Editing a minibinder against a Rothia pyridoxamine 5'-phosphate oxidase family protein

The target, a pyridoxamine 5'-phosphate oxidase family protein from Rothia: MTSANPHDLPQLDERRCWELLRSHPYGRLAVAAAGVLDVFPVNHGVLGERLYFRTAEGGKLAGVVIGHDVAFEVDEVVNGVARSVVVHGRAEVVEDAGSIEGLDAEGVESYAPTVKTTWVRIVPERVTGREFEVGPEPPRG

The starting binder, 63 residues long: SMTKEQVIMMIIYYMEYQAEELRDEVIEAIEEVGLTKEELRELIRFAEQMGWDSDLLKEVLAQ

Folding the sequences together gives this model.
Amino acid sequence: MTSANPHDLPQLDERRCWELLRSHPYGRLAVAAAGVLDVFPVNHGVLGERLYFRTAEGGKLAGVVIGHDVAFEVDEVVNGVARSVVVHGRAEVVEDAGSIEGLDAEGVESYAPTVKTTWVRIVPERVTGREFEVGPEPPRG
Amino acid sequence: SMTKEQVIMMIIYYMEYQAEELRDEVIEAIEEVGLTKEELRELIRFAEQMGWDSDLLKEVLAQ
Repeated sequence: MTSANPHDLPQLDERRCWELLRSHPYGRLAVAAAGVLDVFPVNHGVLGERLYFRTAEGGKLAGVVIGHDVAFEVDEVVNGVARSVVVHGRAEVVEDAGSIEGLDAEGVESYAPTVKTTWVRIVPERVTGREFEVGPEPPRG
Repeated sequence: SMTKEQVIMMIIYYMEYQAEELRDEVIEAIEEVGLTKEELRELIRFAEQMGWDSDLLKEVLAQ
């Protein structure tokens, strides 16, 4: 996201973006695919600079996002400073969460009949962050 | 043998479902695939984001 607003001059570097993503358990997933334009609150986690979330029911959200670009956003306001991070990326299903119930050390195929997996991961293509003061403009710099 | 990603997903399953029957298998898999202390800390933080008990990972990290 690029802004011409002078208040948006400072951007969060990528490390700070990931710190914000890791520090909050919930964000907002935006989808625009297959005739759907919607925003879903999701409980997310971060592993290896990828976002993971579970859908409330297998296949429903995953069915509208798999193979599509999505946006994911977290934000906070702390001591009058707002910080917001948006991740644009591609959503994909993570296989086998349910099929590993009978896992042994080797040779067990993970494709035993399972309910459709509900874990989705977002592989980032772009991570952008902003920070700015909320309320009236800073009084004196 | 399991990949690092497969072990991570097994750990996630373990914590999400409190699958204590897999406790020994999880410990063994962590050691075999060689998850680093940093990877374990990342998984502990992931558990915190999800609201899950991460005591097993903390025990492994402390060793």

The site centered on target strands carrying N43, G45 to L47, Y52, R54, W119 and R121. In the binder's first helix, M9 and I12 rested on the target's W119, while Q49 in its third helix hydrogen-bonded to the target backbone at L21, R22, H24 and V46. All structures and binding effects described here were computed, not measured. Each variant was built on the current lead, initially the starting binder, and compared with it.

The first edit, E5->R, reversed a first-helix charge that had formed a salt bridge with the target's R121. The variant ranked worse. The arginine paired with the target's D96 instead, and binder Y13 and M50 lost their contacts with target A97 and N43, respectively. The new bridge apparently did not repay these losses.

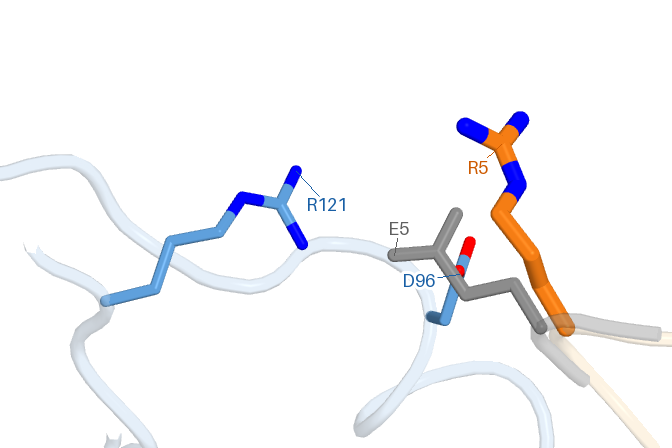
E5->R is shown with the old side chain gray, the new one orange, and target D96 and R121 blue. In every panel, a dashed line is a polar contact in that particular model; the description keeps to bonds found in a majority of the models.

Next, Y13->F altered a first-helix residue lying against the target's A97, and E21->G a loop residue with no steady contact. The modelled interaction got stronger, and this became the current lead. F13 kept A97 and added the target's V108, Y111 and A112, while the G21 backbone hydrogen-bonded to Y111. Binder Y17 also reached target P113, and binder A19 met Y111. Dropping the hydroxyl may have suited this nonpolar patch, and glycine may have let the loop bend closer, but neither edit was tested alone.

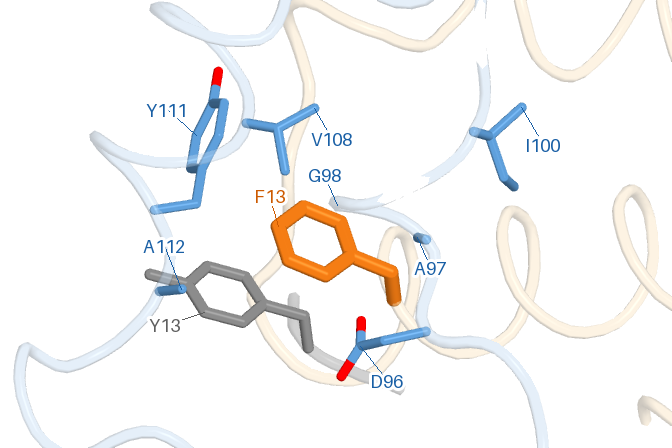
Y13->F is shown among target residues including A97, V108, Y111 and A112.

E16->D shortened a first-helix acid that lay against the target's R54 and formed a salt bridge with it. The ranking was essentially unchanged, and E16 stayed. Aspartate kept both interactions, suggesting that either length could present the charge.

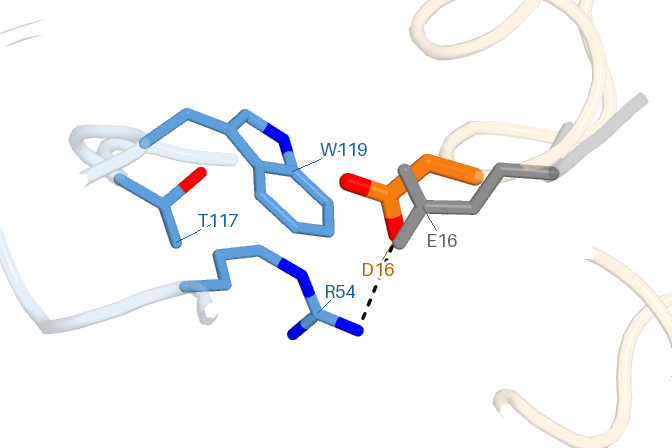
E16->D is shown with target R54, T117 and W119.

E48->K reversed a third-helix charge that had no lasting contact with the target. The result was a predicted gain, and K48 was carried forward. The lysine found no steady partner either, so the contacts did not explain the improvement.

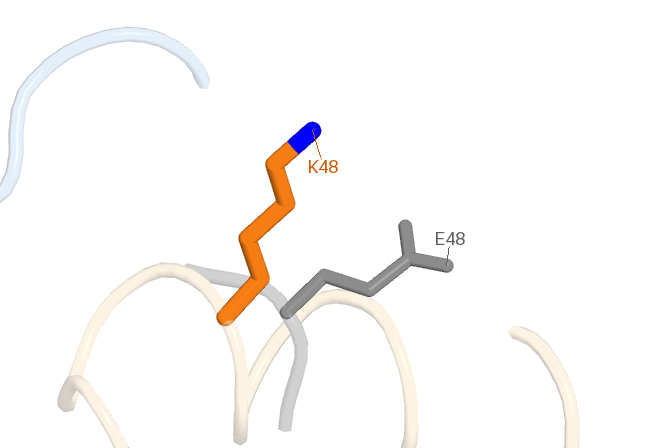
E48->K is shown with no target residue near enough to draw.

L22->A trimmed a binder loop residue that only grazed the target's Y111. By the model, this variant was less likely to bind. Alanine brushed the target's L103 and V108, binder F13 traded target A97 for I100 and L103, and binder Q6 lost I100. The leucine may have helped to position its neighbors.

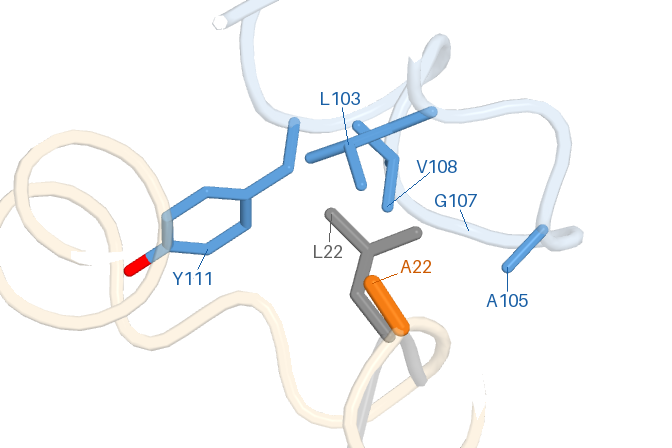
L22->A is shown near target L103, V108 and Y111.

In the third helix, M50->F replaced a side chain resting on the target's N43, H44 and W119. The edit was predicted to stabilize the complex and joined the current lead. Phenylalanine retained those contacts and added the target's G45, while binder Q49 gained a backbone hydrogen bond to N43. A rigid ring probably covered the surface over this glycine better than flexible methionine had.

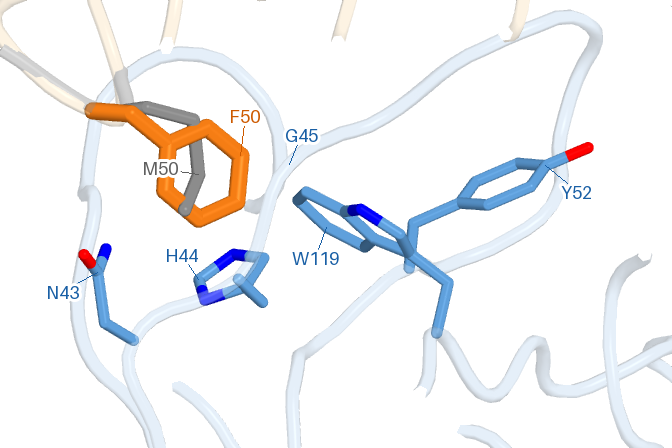
M50->F is shown with target N43, H44, G45, Y52 and W119.

F50->S then swapped that ring, which covered target N43 to G45 and W119, for a small polar group. This ranked far worse. The binder could not be placed reliably, so there were no new contacts to read. Serine presumably left too much of the patch unfilled.

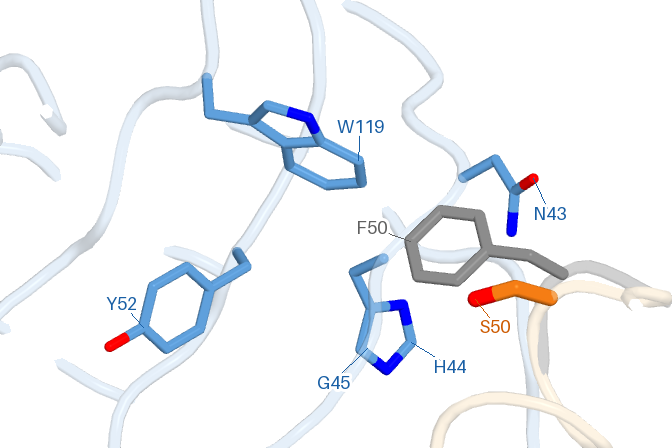
F50->S is overlaid on the earlier design's pose, beside target N43 to G45 and W119.

E20->N removed a charge from a binder loop residue in glancing contact with the target's Y111. The modelled interaction stayed about as strong, and the current lead kept E20. Asparagine touched Y111 just as lightly, suggesting that neither side chain contributed much.

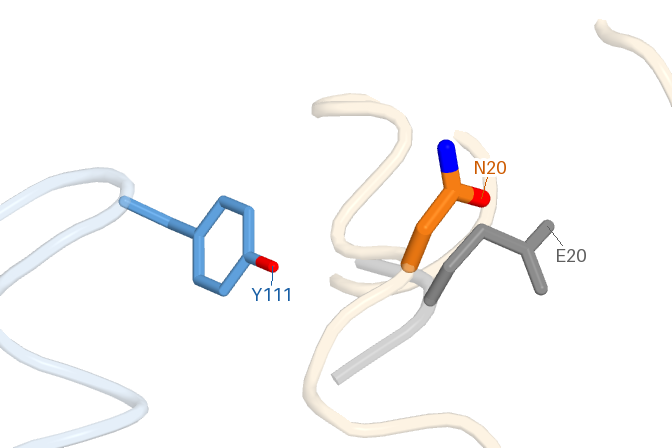
E20->N is shown beside target Y111.

F50->L put a branched nonpolar side chain where the ring met target N43, H44, G45 and W119. A predicted loss followed. Leucine held on to W119 alone, and binder Q49 lost its backbone hydrogen bond to N43. Nonpolar character seemed insufficient without the reach to span the patch.

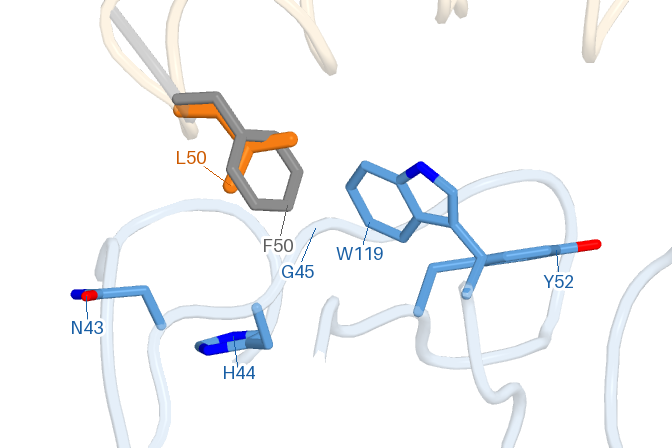
F50->L is shown with target N43, H44, G45, Y52 and W119.

One helical turn away, F46->L replaced a ring seated against the target's G45, V46, L47, Y52 and W119. The modelled interaction got much weaker. Leucine reached only G45 and L47, and binder Q49 lost its hydrogen bonds to the target backbone at L21 and R22, though it gained one at H44. The ring probably both filled this site and kept Q49 aligned.

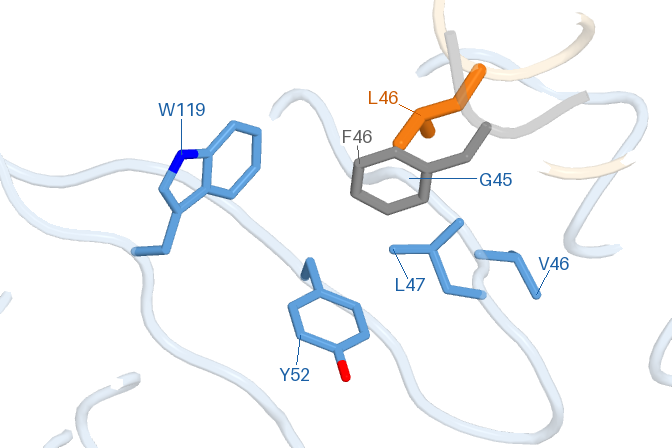
F46->L is shown with target G45, V46, L47, Y52 and W119.

E42->Y changed a third-helix residue that leaned on the target's L47 and hydrogen-bonded to the backbone of its G48. The variant was far less likely to bind, by the model, and had no dependable bound arrangement. A carboxylate readily accepts a backbone hydrogen bond, and the bulky tyrosine may have been unable to reproduce that geometry.

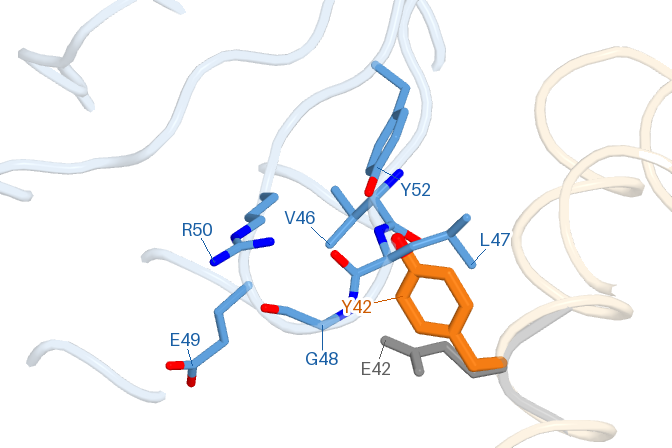
E42->Y is overlaid on the earlier design's pose, near target L47, G48 and E49.

I8->V, at a first-helix residue just skimming the target's L47, came together with F46->W, at the ring contacting target G45 to L47, Y52 and W119. The pair was predicted to destabilize the complex greatly. V8 settled against L47, while W46 lost L47 and hydrogen-bonded to the target's V46 backbone. Binder Q49 again lost its bonds to target L21 and R22. The larger ring may have displaced the helix, although its effect could not be separated from the valine's.

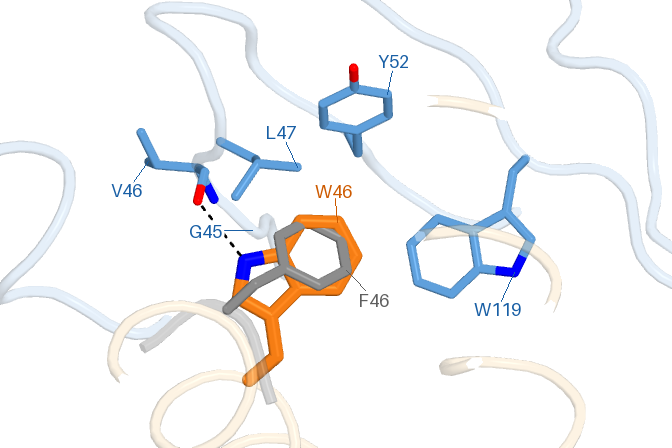
F46->W is shown with target G45, V46, L47, Y52 and W119.

Y17->I removed a first-helix ring that lay against the target's Y111 and P113. It ranked worse than the current lead. Isoleucine kept Y111 but exchanged P113 for the target's V115, and binder M2 and Q6 lost touch with target I100. Those distant losses suggested that the helix sat differently without the tyrosine.

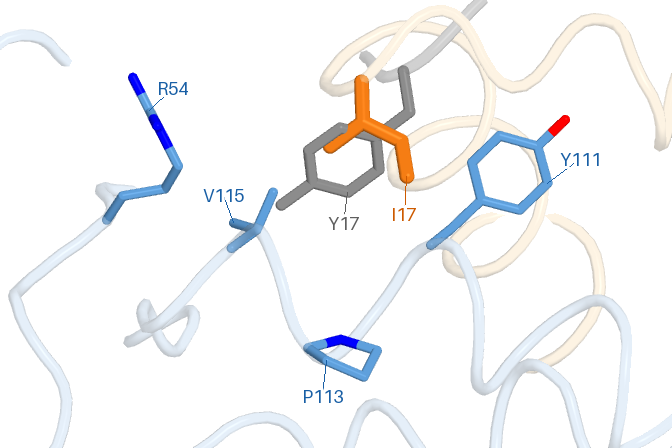
Y17->I is shown with target R54, Y111, P113 and V115.

Another variant combined E16->D, at the salt bridge to target R54, with F50->R, at the ring over target N43 to G45 and W119. The predicted loss was large, and no trustworthy placement emerged. Because E16->D alone had been neutral in an earlier lead, the likelier cause was the arginine, whose charge would be costly to bury.

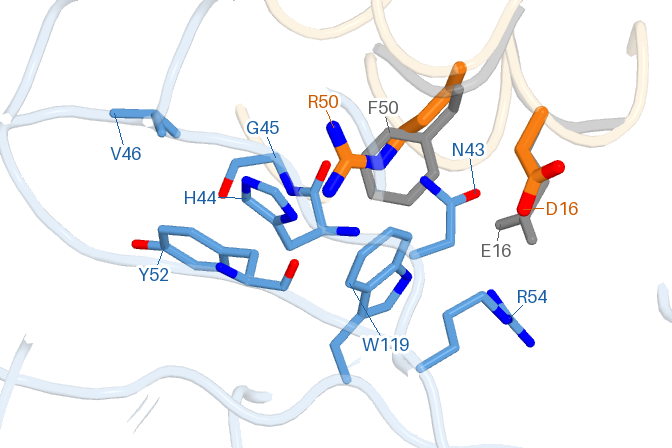
F50->R and E16->D are overlaid on the earlier design's pose, near target N43 to V46, R54 and W119.

F13->V shrank the side chain touching the target's A97, V108 and Y111. The modelled interaction weakened. Valine made no steady contact with the target, most likely because it was too short to reach that patch.

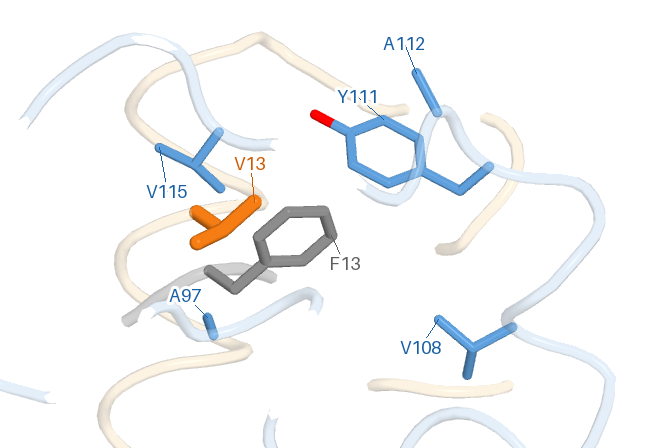
F13->V is shown with target A97, V108, Y111, A112 and V115.

F46->Y added a hydroxyl to the ring set against target G45 to L47, Y52 and W119. This variant ranked far worse, and its position on the target was uncertain. The hydroxyl may have lacked room or a hydrogen-bond partner. Alongside the leucine and tryptophan variants, this suggested a site closely fitted to phenylalanine.

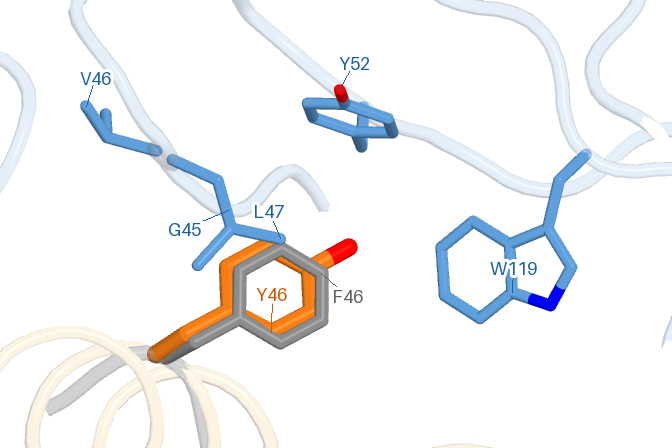
F46->Y is overlaid on the earlier design's pose, beside target G45 to L47, Y52 and W119.

The best design overall carried Y13->F, E21->G, E48->K and M50->F, and ranked far better than the start: SMTKEQVIMMIIFYMEYQAEGLRDEVIEAIEEVGLTKEELRELIRFAKQFGWDSDLLKEVLAQ

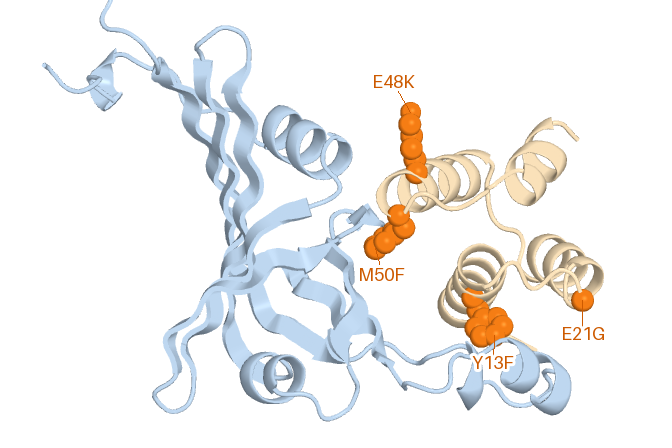
The final complex is shown with the target pale blue, the binder pale orange, and side chains that differ from the start as orange spheres.

For this target, the predictions favored a nonpolar core around its W119, supplied by binder M9, I12, F46, F50 and W52. Phenylalanine was the best residue tried at both 46 and 50. Every variant replacing F46 fared far worse, while at 50, methionine and leucine fell short and the serine and arginine variants did very poorly. A second patch, around the target's V108, Y111 and P113, favored binder rings F13 and Y17 over smaller branched residues. G21, introduced with F13, offered a backbone hydrogen bond there, and L22 was better left untrimmed.

Around this packing, the predictions favored keeping the polar pairings: binder E5 with target R121, an acid at binder position 16 with target R54, and binder E42 and Q49 with the target backbone, although Q49 itself was never edited. K48 was preferred without an evident contact. The edits to avoid were those that reversed the charge at binder position 5, put tyrosine at 42, shrank the interface rings, or brought polar groups to 46 and 50.